# Shaping a helical minibinder for a DUF5082 protein

The target is a DUF5082 domain-containing protein from Lachnospiraceae: MNDTKIDAMFEILQTITKDITDMKKDITDMKKDMTDMKKDILGLKEETRDIRLHIENVTDKNISLLAENYCNLVQKLDENNKVTDNQLAYQIKVNYLISDMEKVKQEVAEIKKRIS

The starting design is an 80-residue minibinder: SNSSGDSSAEIQREIRRLLVTINSLIFRAKAQLKDVEDDLAAHLASDEDNEGQIAVDKSRKATLQIIIATLKADRAALLN

Predicted starting complex, target first:
Amino acid sequence: MNDTKIDAMFEILQTITKDITDMKKDITDMKKDMTDMKKDILGLKEETRDIRLHIENVTDKNISLLAENYCNLVQKLDENNKVTDNQLAYQIKVNYLISDMEKVKQEVAEIKKRIS
Amino acid sequence: SNSSGDSSAEIQREIRRLLVTINSLIFRAKAQLKDVEDDLAAHLASDEDNEGQIAVDKSRKATLQIIIATLKADRAALLN
Repeated sequence: MNDTKIDAMFEILQTITKDITDMKKDITDMKKDMTDMKKDILGLKEETRDIRLHIENVTDKNISLLAENYCNLVQKLDENNKVTDNQLAYQIKVNYLISDMEKVKQEVAEIKKRIS
Repeated sequence: SNSSGDSSAEIQREIRRLLVTINSLIFRAKAQLKDVEDDLAAHLASDEDNEGQIAVDKSRKATLQIIIATLKADRAALLN
């Protein structure tokens, strides 16, 4: 009876020792994983810095250049439309003047024939 | 006879109508010429490279001057 209890306690102690050993291994594995994650975080921080610098120094400058060129193009198109509209308005006015002038010229010629 | 050298009242009314029409056309042509002369003066005073636009302005001016001269000749023909 005392030997049976001593054997059961020894078996429990062996189980506890194995569990502690397994927990130590798990803690060691977690420490390695945390070290690897810290390395990955530092790598991502460096890559994020490089991306930010590329955006600020290249991408944002290229967008600003495109926006300036777009504004310049829009201005040139507006100027061309204004010039085209002015030329059309001039031509319409002059065509009416010429048409009316030719009609009057014919009427003057007809009156001159009746007078002569 | 009734077809004498005297102008009928109808012919005189037609001559006056034509004179009013011609004077109206001269006024319209002179208004357009003023606009072209203002455009030409502005382009000549600009520091920008406006050589093409100046050539167009000069051509427009010459055309309107010819129209005015033609209308004045027709008016003179009615007044003699």

The site runs along a target helix, where the nonpolar surfaces of Y90, L97, M101, V104, V108 and I111 lie among charged residues such as K93, D100, E107 and R114. Two binder helices rest against it. Helix 1 supplies a row of hydrophobic side chains and two salt bridges, from binder R17 to target E107 and from binder R28 to target D100. Helix 2 meets target Y90, M101 and V108.

Both the structures and the binding outcomes described here come from computer models, and neither has been measured. Each round mutates the reference, meaning the best design so far. Throughout, residues numbered above 80 are the target's, and the others are the binder's unless stated otherwise.

## 1. I11->W

What happens when I11, early in helix 1, becomes tryptophan?

The mutation brings a predicted loss. Binder I11 rests against target R114, and the larger ring keeps that contact while also reaching I111. Binder L18 and D74 pick up contacts with target I111 and K105, respectively. These additions do not explain the loss, and they show that touching more of the target need not improve a design. I11 stays.

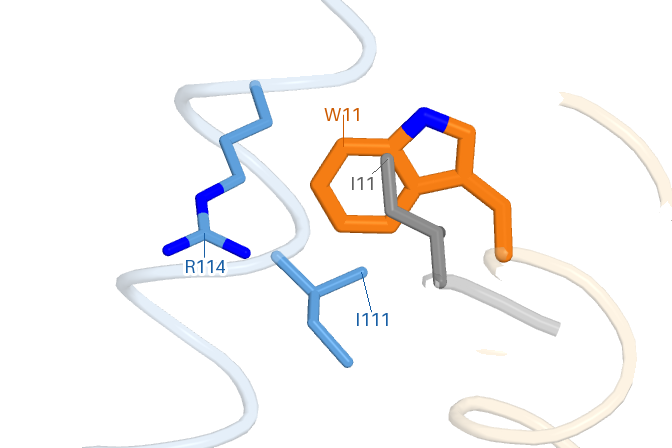
I11->W beside target I111 and R114, with the old side chain in gray, the new one in orange and target residues in blue. Each close-up shows one of several predicted models, with close polar atoms joined by dashes; the text counts only contacts that most of the models share.

## 2. I22->F

How does an aromatic ring fare in the middle of helix 1?

I22->F ranks worse and is dropped. Isoleucine sits against target V104, whereas phenylalanine spans V104 and V108. Meanwhile binder L78 loses its own contact with V108, although R60 gains hydrogen bonds to target N86 and Q87. One reading is that the ring competes for a surface that helix 2 already covers.

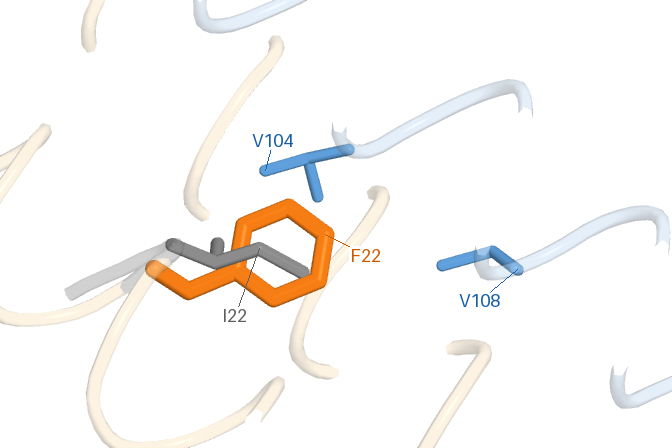
I22->F with target V104 and V108.

## 3. Q32->Y

What does tyrosine do in place of Q32, further along helix 1?

It is predicted to be tolerated, with no clear gain. Glutamine lies against target K93, and tyrosine extends the contact to L97. Binder L25 also reaches L97, and L18 reaches I111. A ring can cover both a leucine and the hydrocarbon stem of a lysine, but the wider coverage earns nothing here, so the reference is unchanged.

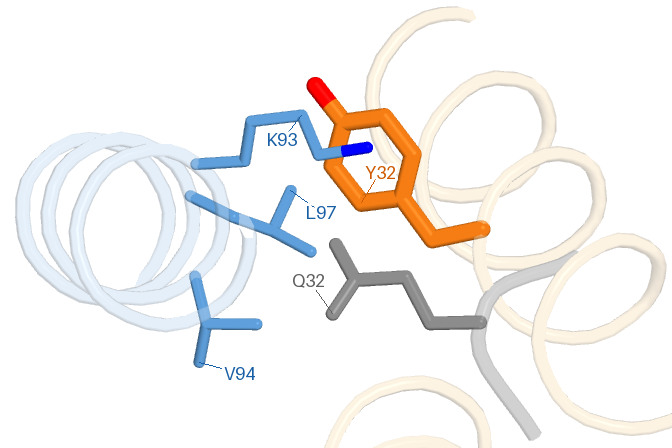
Q32->Y near target K93, V94 and L97.

## 4. R17->N/L18->P

What follows when two neighbors in helix 1 become asparagine and proline?

The pair is predicted to be severely damaging and is discarded. In the reference, R17 forms a salt bridge with target E107, and L18 lies against E107 and V108. The variant cannot be placed reliably on the target, so its contacts are unknown. Proline lacks the backbone NH needed for helical hydrogen bonding and is a plausible cause, but this round does not separate the two mutations.

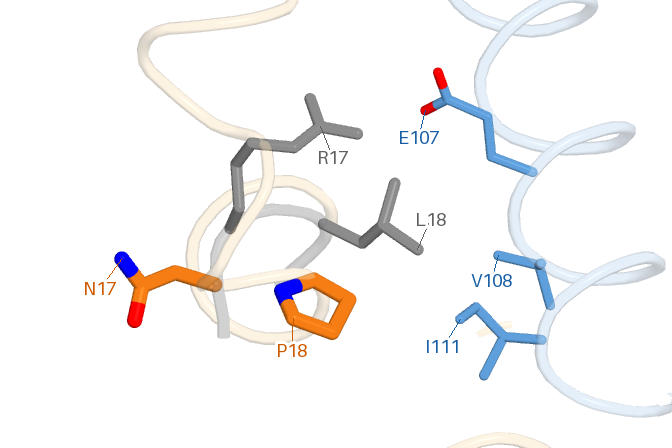
R17->N/L18->P, overlaid on the earlier design's pose, with target E107, V108 and I111.

## 5. L64->I

Does it matter if L64 in helix 2 is exchanged for its isomer?

L64->I ranks about level with the reference. Leucine only grazes target Y90, V94 and L97, and isoleucine makes no consistent contact, while binder V56 picks up target Q87. There seems to be little to lose at position 64 in this design. Leucine is retained.

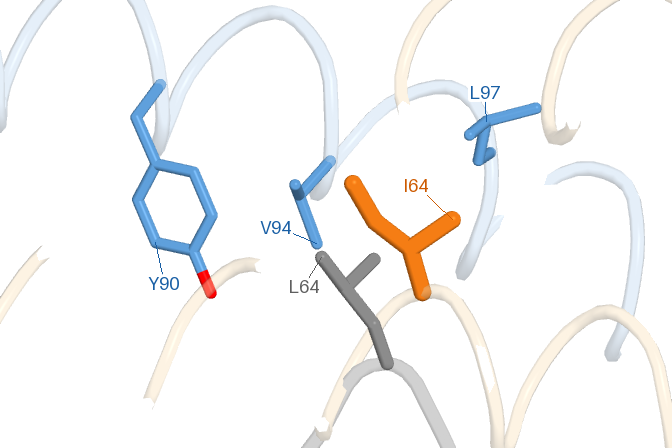
L64->I alongside target Y90, V94 and L97.

## 6. I22->E

What is the effect of a negative charge at position 22 of helix 1?

I22->E is predicted to destabilize the complex. Where isoleucine meets target V104, the glutamate variant yields no dependable binding arrangement. Valine offers a carboxylate no polar partner, so burying the charge is probably costly. Together with round 2, this suggests that the position suits a nonpolar side chain of moderate size, and I22 remains.

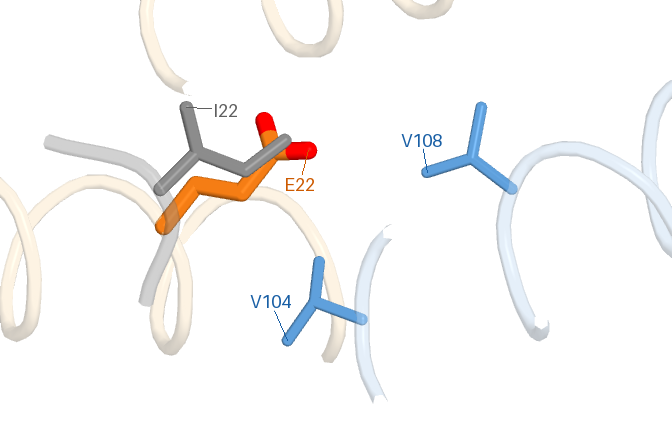
I22->E with target V104 and V108.

## 7. Q32->T

How does the design respond to threonine at position 32 of helix 1?

Q32->T gives a predicted gain and becomes the reference. Threonine touches target K93, just as glutamine does, so the differences lie nearby. Binder A29 now meets target L97, and D35 settles against Y90 and makes a backbone hydrogen bond with it. The shorter side chain may let this stretch of helix sit closer, which the bulky tyrosine of round 3 would not encourage.

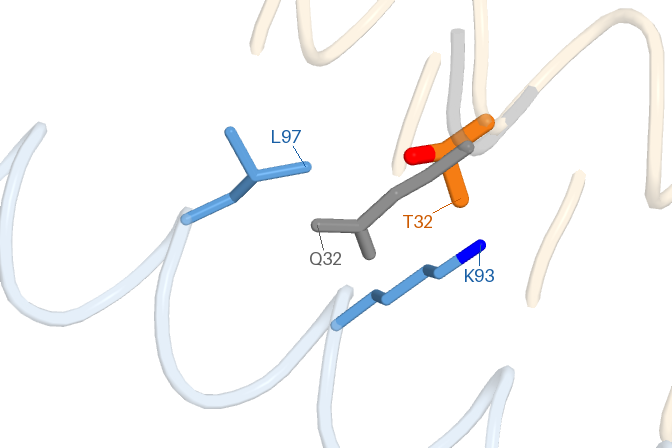
Q32->T with target K93 and L97, the old binder overlaid on the new pose.

## 8. D39->N

What if D39, late in helix 1, trades its charge for an amide?

The prediction is essentially unchanged. Aspartate hydrogen-bonds to target Q87 and leans on Y90, while asparagine keeps only the Y90 contact. Binder I11 also gains a contact with target R114. Neither the charge nor this particular hydrogen bond appears essential, but with no gain the reference keeps D39.

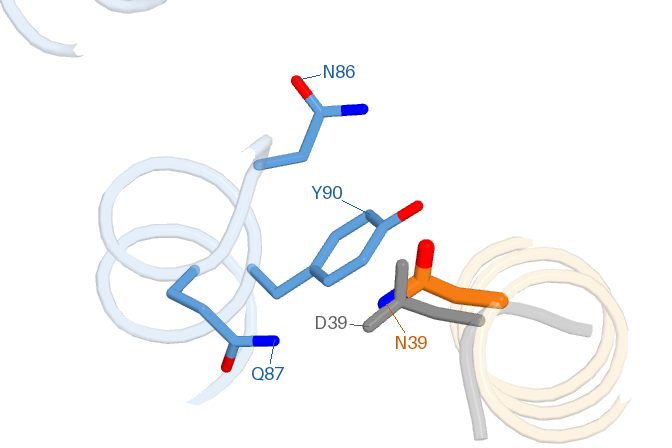
D39->N beside target N86, Q87 and Y90.

## 9. T21->I

What comes of making T21 in helix 1 more hydrophobic?

T21->I is predicted to be neutral and is not carried forward. Both side chains merely brush target V104. Elsewhere, the hydrogen bonds from binder D35 to target Y90 and from D57 to Q87 disappear without evident cost. Position 21 may lie too near the edge of the interface for extra nonpolar surface to help.

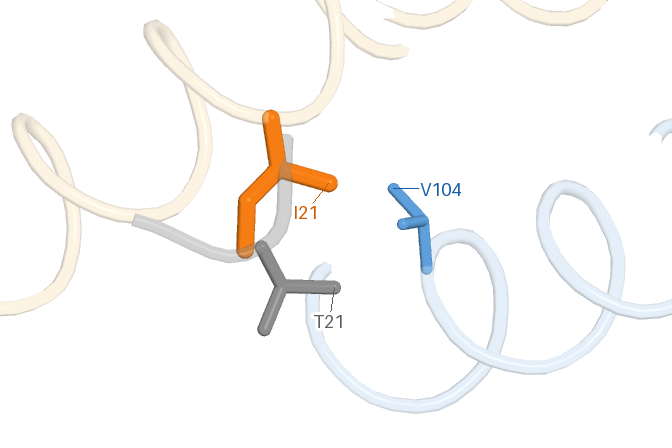
T21->I next to target V104.

## 10. A29->E

How does glutamate fare in place of A29 in helix 1?

The result is a large predicted loss, and A29 stays. Alanine sits against target L97, but with glutamate the model finds no trustworthy placement for the binder. A long, charged side chain probably fits poorly where a methyl group meets a leucine, both for lack of room and because it must shed water.

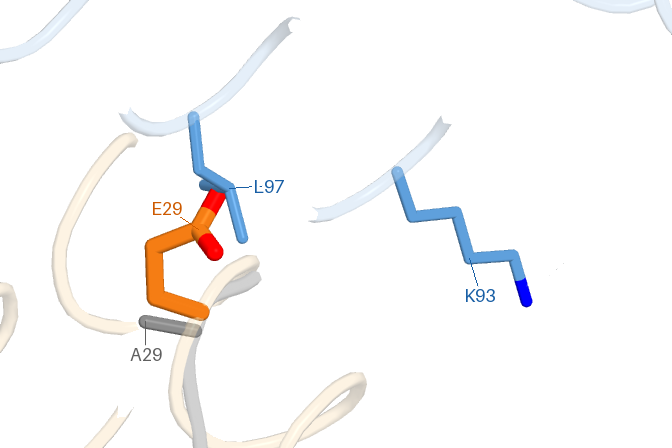
A29->E, overlaid on the earlier design's pose, with target K93 and L97.

## 11. A29->V

What does valine do at the same position?

A29->V ranks worse and is set aside. Valine still touches target L97, and binder T32 and I67 now do so too, but the backbone hydrogen bond between D35 and target Y90 is lost. That bond also vanishes harmlessly in round 9, so it is unlikely to be the whole explanation. Both replacements of A29 suggest that small size matters here, with charge perhaps adding a further penalty.

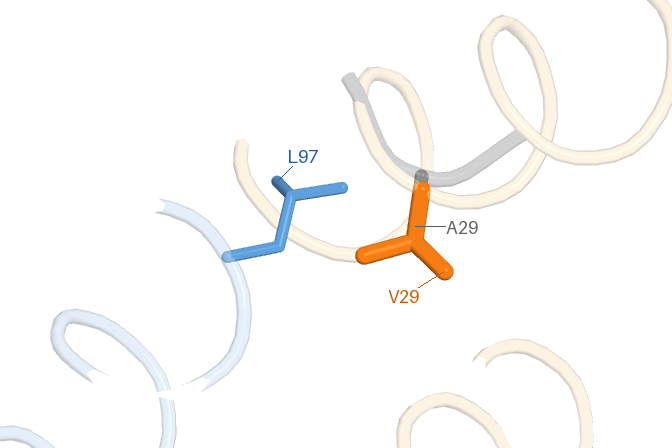
A29->V beside target L97.

## 12. D74->L

What happens when D74 in helix 2 becomes leucine?

The mutation is predicted to stabilize the complex and joins Q32->T in the reference. Both side chains lie against target K105 and V108, so the partners stay the same while the chemistry changes. Aspartate makes no salt bridge with K105 in the model. Leucine is probably a better match for the valine and the lysine's hydrocarbon stem, and it is easier to bury.

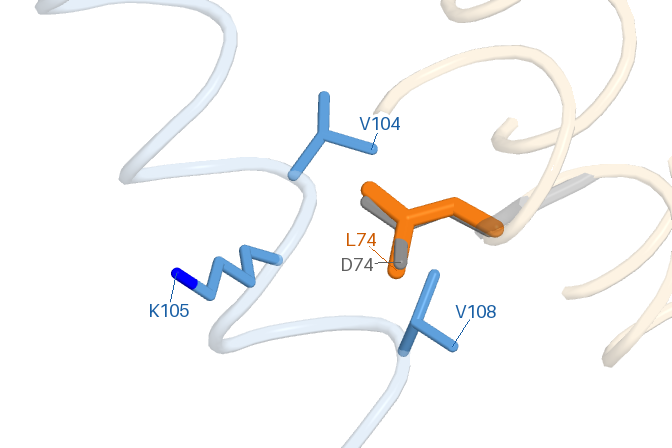
D74->L with target V104, K105 and V108.

## 13. Q53->I/R60->L

What is the effect of replacing two polar residues in helix 2 with aliphatic ones?

Together they are predicted to be advantageous, and both enter the reference. Position 53 remains peripheral: glutamine skims target V83, and isoleucine skims K82, T84 and Q87. Binder R60 hydrogen-bonds to target Q87 and Q91 and lies against both, as well as Y90. Leucine gives up those bonds but retains the packing with Y90 and Q91.

Binder V56 now meets Q87, while D35 loses a salt bridge to target K93. Compact nonpolar packing may be worth more here than exposed polar bonds, which compete with water. Neither mutation is tested alone, so the credit belongs to the pair.

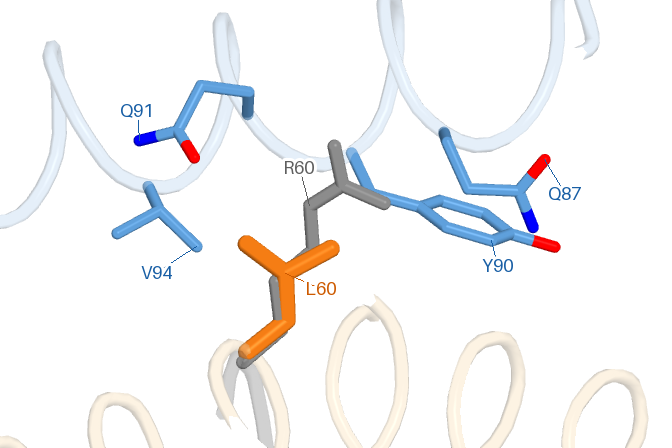
R60->L with target Q87, Y90, Q91 and V94, the old binder overlaid on the new pose.

## 14. A77->D

Does aspartate near the end of helix 2 change the ranking?

A77->D ranks about the same, so alanine is kept. A backbone hydrogen bond with target K112 gives way to a salt bridge with the same lysine. Binder I11 replaces I15 in contacting target I111, and I53 gains T84. The new charge pair is complementary, but water may screen it enough to leave little net benefit.

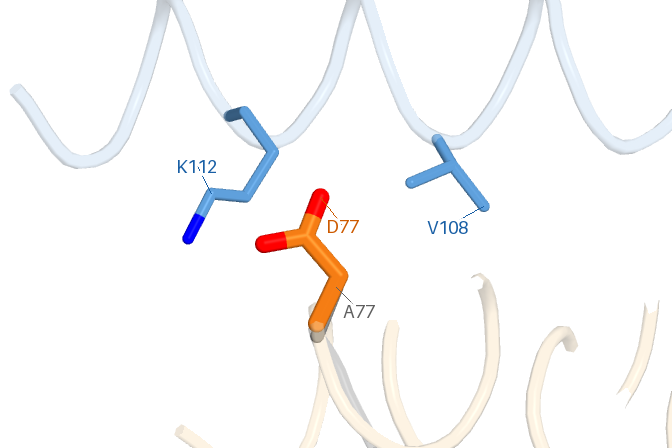
A77->D near target V108 and K112.

## 15. I11->Y/I15->V

What if one isoleucine in helix 1 grows while another, a turn away, shrinks?

The pair is predicted to be tolerated but does not displace the reference. I11 contacts target R114 and I115, whereas tyrosine contacts I111 and I115. I15 rests on I111, which the shorter valine scarcely reaches. Among other shifts, binder D49 gains a salt bridge to target K82, and E14 is no longer close to the like-charged E107. Tyrosine may cover what valine vacates, though their separate effects are unknown.

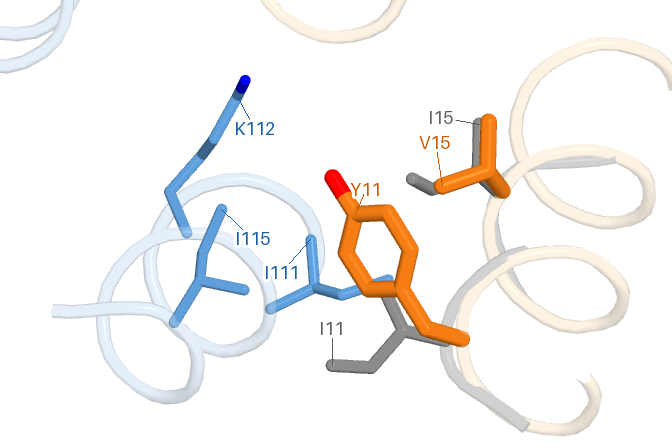
I11->Y/I15->V with target I111, K112 and I115, the old binder overlaid on the new pose.

## 16. L18->E

How does helix 1 respond to glutamate in place of L18?

There is no clear predicted gain or loss, and L18 stays. Leucine lies against target E107 and V108. Glutamate touches E107 and I111, bringing its charge near that of E107, and binder R17 loses its salt bridge. In possible compensation, E14 leaves the vicinity of E107 and pairs with target R114, and L78 reaches I111. The charged surroundings may give this position more ways to adjust than positions 22 and 29 have.

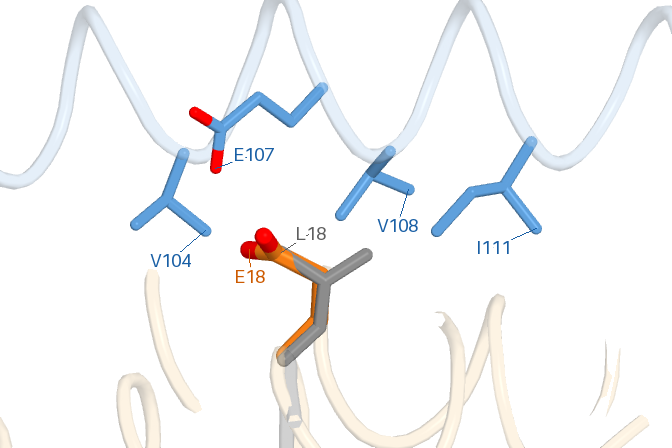
L18->E among target V104, E107, V108 and I111.

## 17. L78->I

What does moving the side-chain branch do at position 78 of helix 2?

L78->I leaves the ranking much as it is and is not adopted. Either residue rests on target V108, which suggests that this contact accepts both aliphatic shapes. Binder L60 and I66 also pick up target contacts outside the main site, with no apparent benefit.

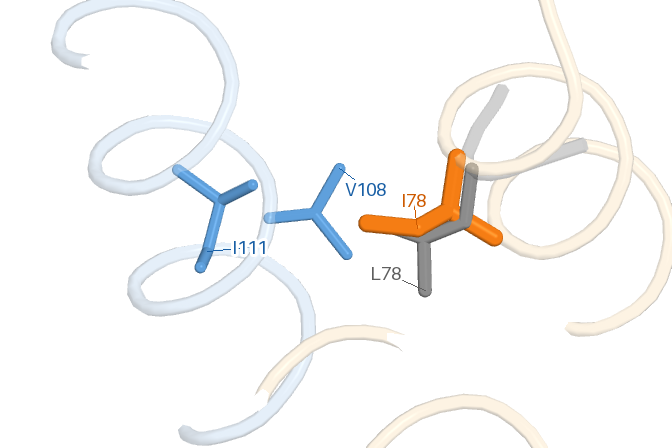
L78->I with target V108 and I111, the old binder overlaid on the new pose.

## The resulting design

The best design is the reference from round 13, which carries Q32->T/Q53->I/R60->L/D74->L. It ranks far better than the start, and its interface is modeled with confidence.

Its sequence is: SNSSGDSSAEIQREIRRLLVTINSLIFRAKATLKDVEDDLAAHLASDEDNEGIIAVDKSLKATLQIIIATLKALRAALLN

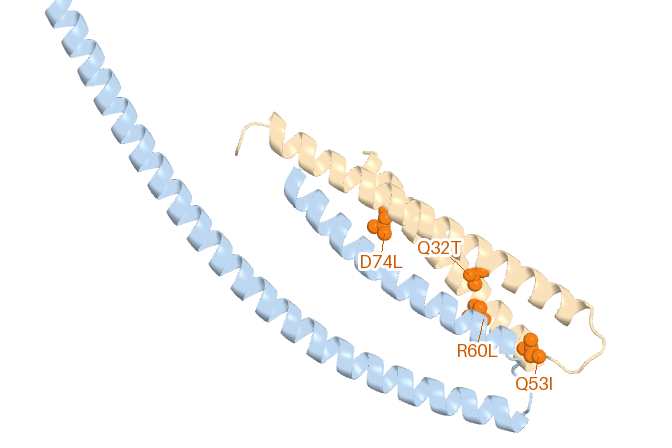
The whole final complex, with the target in pale blue, the binder in pale orange and side chains that differ from the start as orange spheres.

## What this target wants from a binder

The predictions favor two helices that lay mostly aliphatic side chains along the target helix. On binder helix 1, I11 and I15 cover target I115 and I111, I22 meets V104, and A29 meets L97. On helix 2, L64 meets target V94, while I67, T70 and L71 gather around M101, and L74 and L78 share V108. Salt bridges from R17 to E107 and from R28 to D100 flank this core.

The favored choices are a medium-sized hydrophobic residue at binder position 22, alanine at 29, a short threonine at 32, leucine rather than aspartate at 74, and isoleucine with leucine as a pair at 53 and 60. Positions 21, 39, 64, 77 and 78 accept the replacements tried, and position 18 accepts glutamate.

The predictions argue against glutamate at 22 or 29, extra bulk at either, tryptophan at 11, and the asparagine and proline pair at 17 and 18. Overall, they favor side chains whose size and polarity match the surface opposite them, and an added ring or salt bridge does not by itself improve predicted binding.